# A minibinder against an actinomycete stress-response A/B barrel protein

The binder covers a helical stretch and the neighbouring strands of a stress-response A/B barrel domain-containing protein from Actinomycetes. The helical surface mixes charged, polar and nonpolar side chains, while the strands offer mostly aliphatic and aromatic ones.

Target sequence: MIRHIVLFKFKPGYGWGHPDVEAAERISVRVGAEVPELVEWQVGRNVSDRPIAYDYAVIGLVADEAALERYLVHPFHQQAIDKWRLISDWVVADLLEEPAGTAPRTATPSTASA

Starting binder, 82 residues: MSEEERIARALLEEVRENPTMPFEEAKRRVNAFLDAVGADREMGDEMLEALSRIGEETSDPTLKNAVNLAKGFIRLRFGDFA

Every structure and effect described here is predicted, and none rests on measurement. Each mutant is made from, and compared with, the template, meaning the best design so far.

## The C-terminal loop and the binder's helices

F81Y adds a hydroxyl to a binder loop residue that rests against target Leu72, Val73, His77 and Gln78. Predicted affinity improves, and this mutant becomes the template. Of those contacts, Tyr81 keeps only Leu72, but it gains a backbone hydrogen bond to target Trp90. Elsewhere, backbone bonds to target Gln78 and Arg85 disappear, binder Asn65 and Leu69 reach target Pro75, and binder Lys71 pairs with target Asp82. The benefit may come from this wider resettling.

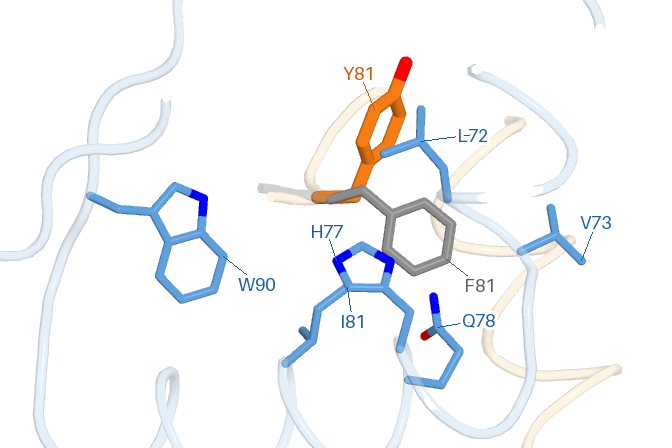
F81Y, with the old side chain in gray, the new one in orange, and target residues including Leu72 and Trp90 in blue. In every panel, a dashed line is a polar contact in that particular model; only those that persist from model to model count as bonds in the text.

G72M and Y81T replace binder Gly72, which grazes target Val73 and Gln78 from helix 4, and Tyr81, which contacts target Leu72 and Trp90. With both in place, predicted binding falls sharply. Met72 presses on Val73 and Gln78, while Thr81 keeps Leu72 but loses the Trp90 bond. Crowding, the lost bond or both could be responsible.

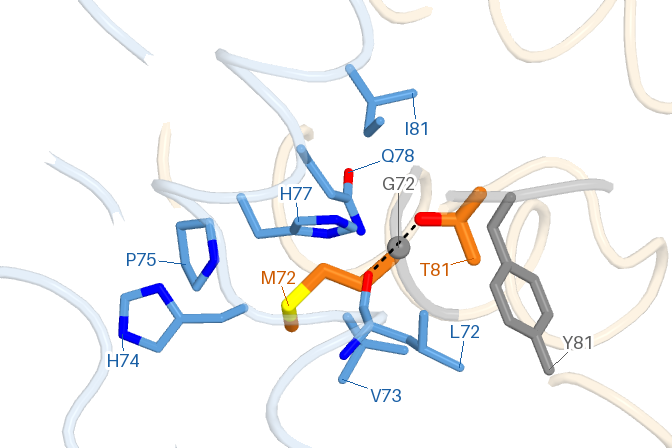
G72M and Y81T beside target Leu72, Val73 and Gln78.

F23K and L76I alter two binder residues lying against target Glu69 and Val73, with Phe23 also reaching target Arg70. Binding is expected to decrease greatly relative to the template. Lys23 retains only Val73, Ile76 trades Val73 for target Leu72, and binder Asn65 and Leu69 leave target Pro75. Isoleucine branches close to the backbone and may seat helix 4 differently, though the lysine could also contribute.

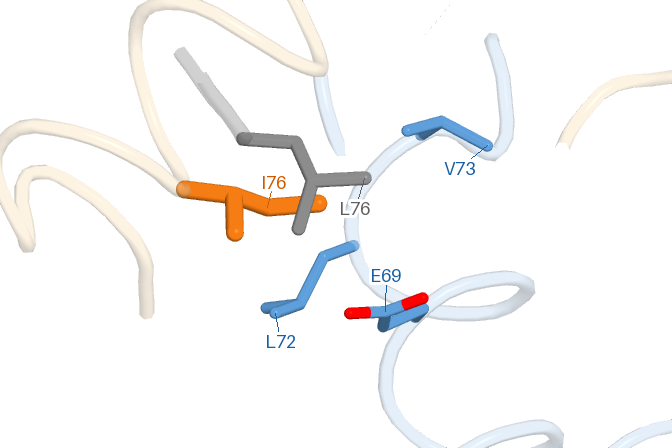
L76I beside target Glu69, Leu72 and Val73.

N68V replaces a binder asparagine resting on target Pro75, and comes with L76I at the leucine touching target Glu69 and Val73. The pair likely disfavors complex formation strongly. Val68 keeps Pro75 and adds a backbone hydrogen bond to target Gln78. Ile76 again shifts to target Leu72, and the same two Pro75 contacts vanish. This repetition casts suspicion on L76I, but no mutant isolates it.

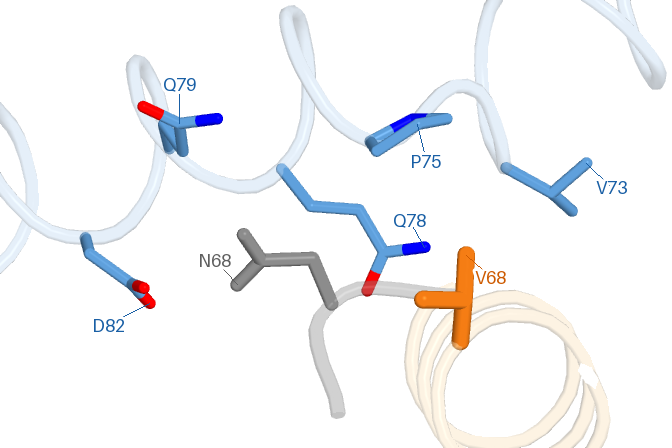
N68V beside target Pro75, Gln78 and Gln79.

## The face of helix 4

R75Y replaces a binder arginine that hydrogen-bonds to target Gln78, lies against Ile81 and forms a salt bridge with Asp82. The mutant is predicted to bind much less tightly than the template. Tyr75 touches Gln78 and hydrogen-bonds to target Arg85, but the salt bridge is gone, as is binder Tyr81's bond to target Trp90. A neutral ring seems a poor replacement for a flexible positive side chain beside an aspartate.

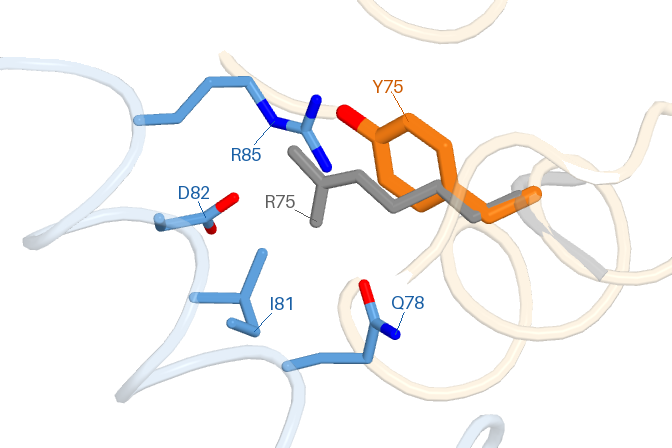
R75Y among target Gln78, Ile81, Asp82 and Arg85.

G72Y puts a large ring where the binder's glycine only brushes target Val73 and Gln78. It probably impairs binding severely. The mutant cannot be placed reliably on the target, so its contacts are unknown. Plausibly, the helices approach too closely to admit a tyrosine.

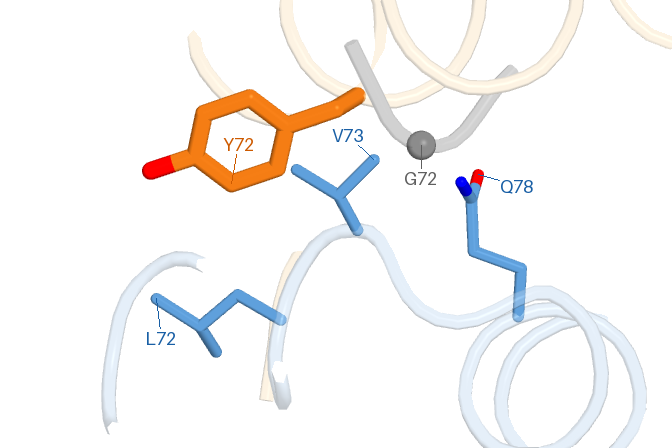
G72Y with target Leu72, Val73 and Gln78.

L69K introduces a charge at a binder leucine touching target Pro75. Predicted affinity is essentially unaltered, and the template keeps leucine. Lys69 makes only glancing contact with target Val73 and Pro75, suggesting that close packing here contributes little.

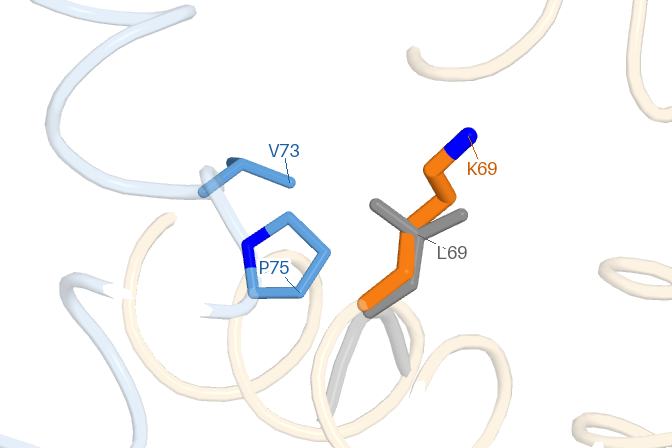
L69K near target Val73 and Pro75.

## The binder's tail and the neighbouring helix

Y81N and A82F change the binder's last two residues. Tyr81 contacts target Leu72 and Trp90, while Ala82 touches target Val6 and Trp90 and makes a backbone hydrogen bond to His77. With both substitutions in place, modelled binding rises, and the pair enters the template. Asn81 preserves the tyrosine's contacts. Phe82 nestles among target Val6, Phe8, His77, Ile81, Trp84 and Trp90, with backbone hydrogen bonds to target His4 and Tyr71. Filling this largely nonpolar, aromatic pocket is a plausible explanation, although neither substitution is tested alone.

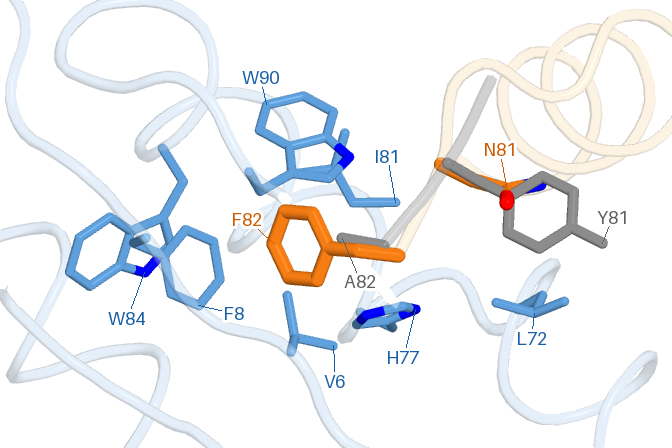
Y81N and A82F among target Val6, Phe8, Leu72, Trp84 and Trp90.

N81L swaps the binder asparagine that touches target Leu72 and bonds to Trp90 for a nonpolar residue of similar size. Binding is expected to drop far below the template's. Leu81 contacts target Leu72, Val73 and Ile81, but the Trp90 backbone bond and several helix 4 contacts are lost. Like the original phenylalanine, leucine may draw the loop toward Val73 and away from that bond.

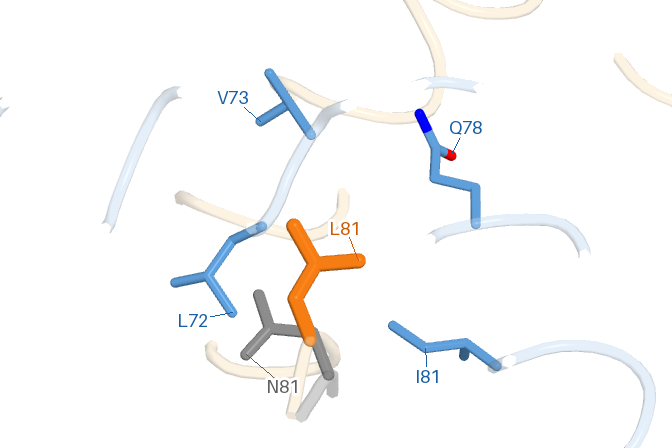
N81L beside target Leu72, Val73 and Ile81.

G72A adds just a methyl group to the binder glycine skimming target Val73 and Gln78. This likely hinders complex formation greatly. Ala72 contacts both residues, but binder Asn65 and Asn68 lose target Pro75, and Asn68 also loses Gln78. Even a methyl appears to wedge the helices apart, consistent with the methionine and tyrosine mutants.

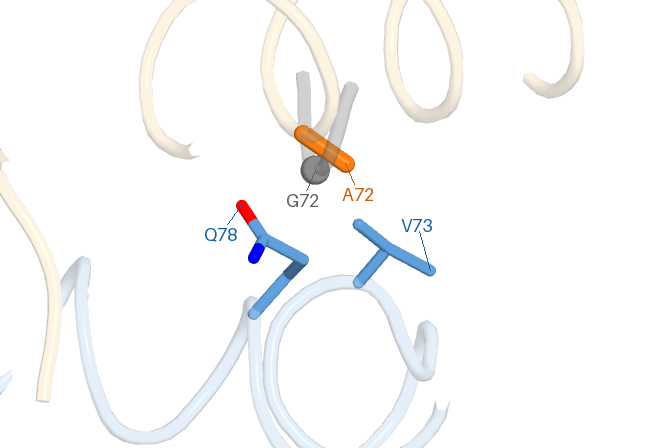
G72A beside target Val73 and Gln78.

N68T and F82H replace binder Asn68, which lies on target Pro75 and Gln78, and Phe82, which occupies the aromatic pocket. Together they probably weaken binding drastically. No trustworthy arrangement of the complex emerges, so contacts cannot explain the result. Burying the more polar histidine could be costly, and threonine is generally unfavorable in helices.

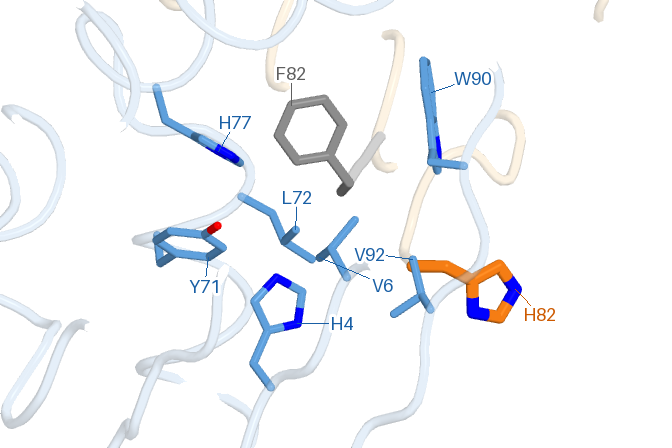
F82H, laid onto the template's pose, near target His4, Val6, Tyr71 and Trp90.

## Around target Glu69, Arg70 and Val73

F23A removes the ring with which binder helix 2 covers target Glu69, Arg70 and Val73. The mutant is predicted to bind about as tightly as the template, which stays unchanged. Ala23 touches only Arg70, while binder Lys27 takes up packing against Glu69 and binder Leu76 loses it. The ring appears dispensable.

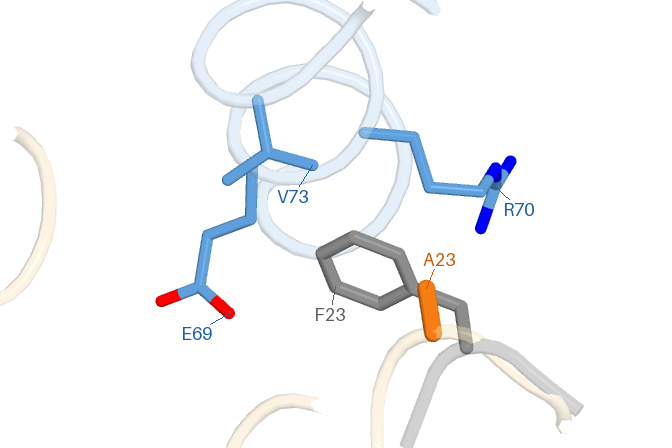
F23A facing target Glu69, Arg70 and Val73.

F23S replaces that same ring, while F73W enlarges a binder residue touching target Val73. Computed affinity remains about the same, and neither substitution is kept. Ser23 contacts only target Arg70, and Trp73 stays on Val73. Both sites seem tolerant, though opposing effects could cancel.

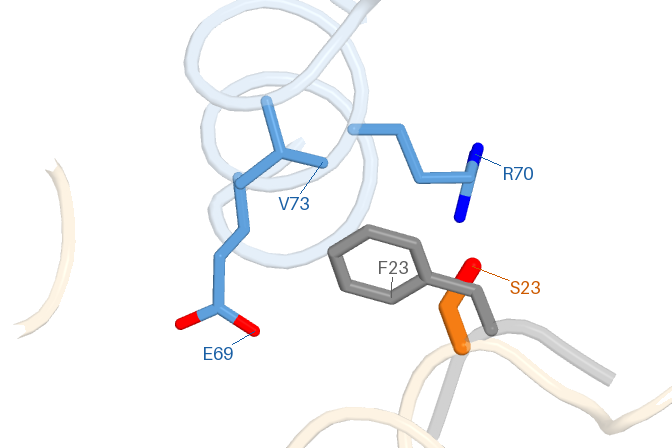
F23S facing target Glu69, Arg70 and Val73.

## From target Pro75 to Asp82, and the adjacent pocket

N68Y and F82I change the binder asparagine on target Pro75 and Gln78 and the phenylalanine in the pocket. With these in place, predicted binding falls. Tyr68 adds a contact with target Gln79. Ile82 keeps target His4, Phe8, Ile81 and Trp90 but loses Val6, Tyr71, His77 and Trp84. An underfilled pocket is a reasonable inference, although the tyrosine's share is unknown.

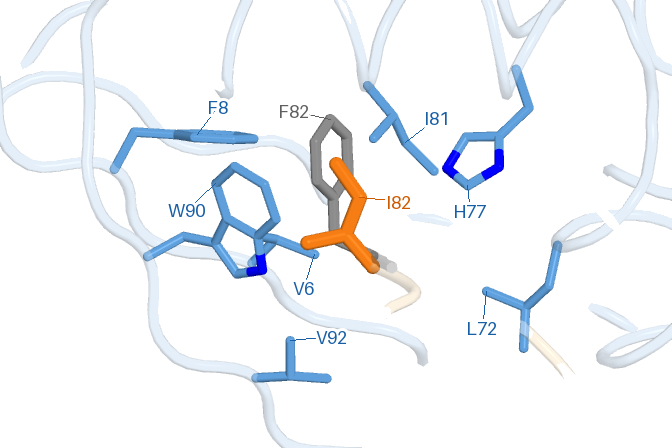
F82I among target Val6, Phe8, Ile81 and Trp90.

L69I moves the branch point of the binder leucine resting on target Pro75. Binding is expected to stay level with the template, so leucine remains. Ile69 also touches Pro75 and, like the earlier lysine, suggests an undemanding position.

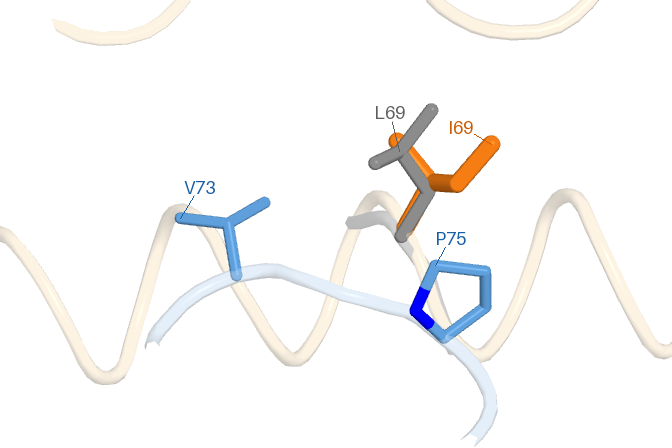
L69I near target Val73 and Pro75.

K71Y replaces the binder lysine that forms a salt bridge with target Asp82. It likely makes complex formation much less favorable. The tyrosine hydrogen-bonds to Asp82 and leans on target Gln78, while binder Asn65, Asn68 and Leu69 lose contacts. As at binder position 75, a neutral ring apparently cannot stand in for the charge, and its bulk may displace the helix.

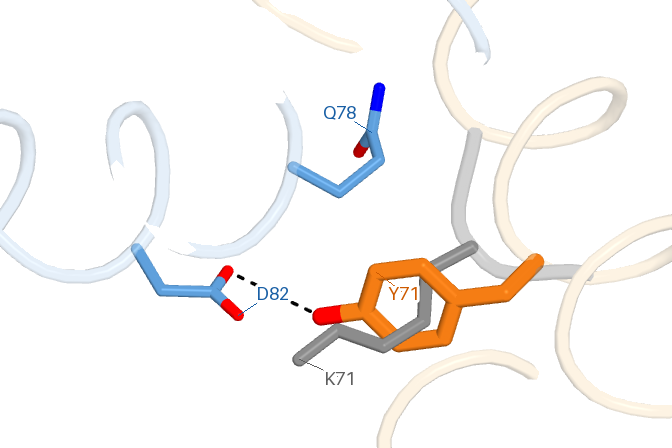
K71Y beside target Gln78 and Asp82.

N68E puts a longer, acidic side chain where the binder's asparagine meets target Pro75 and Gln78. The mutant is predicted to bind more tightly than the template and replaces it. Glu68 keeps both contacts, and binder Phe82 gains target Ala80. The contacts do not readily explain the gain: Glu68 sits near the like charge of target Asp82, and the Ala80 contact also appears in mutants that do not improve. Glutamate's greater preference for helices may help.

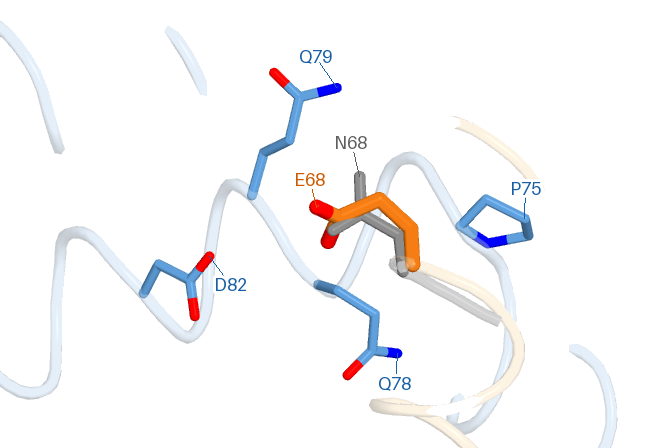
N68E beside target Pro75, Gln78, Gln79 and Asp82.

## The whole interface

The best design carries N68E, F81N and A82F relative to the start. Its predicted binding is far better than the starting binder's, and its interface is modelled with confidence.

Final sequence: MSEEERIARALLEEVRENPTMPFEEAKRRVNAFLDAVGADREMGDEMLEALSRIGEETSDPTLKNAVELAKGFIRLRFGDNF

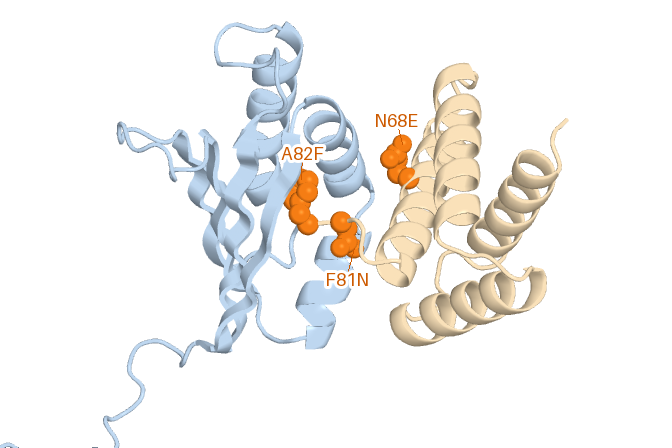
The final complex, with the target pale blue, the binder pale orange and side chains that differ from the start as orange spheres.

The predictions favor a binder tail with phenylalanine at position 82 filling the target's aromatic pocket, preceded by a residue that preserves the backbone bond to target Trp90, as asparagine and tyrosine do. They disfavor leucine or phenylalanine at 81, and the double mutants carrying histidine or isoleucine at 82.

Along binder helix 4, they favor glycine at 72, positive side chains at 71 and 75 facing target Asp82, and glutamate at 68. Leucine is the safer choice at 76, though that evidence comes only from paired substitutions. Binder positions 23 and 69 tolerate the changes tried. The clearest predicted liabilities on this helix are added bulk at 72 and neutral rings in place of the two salt-bridging residues.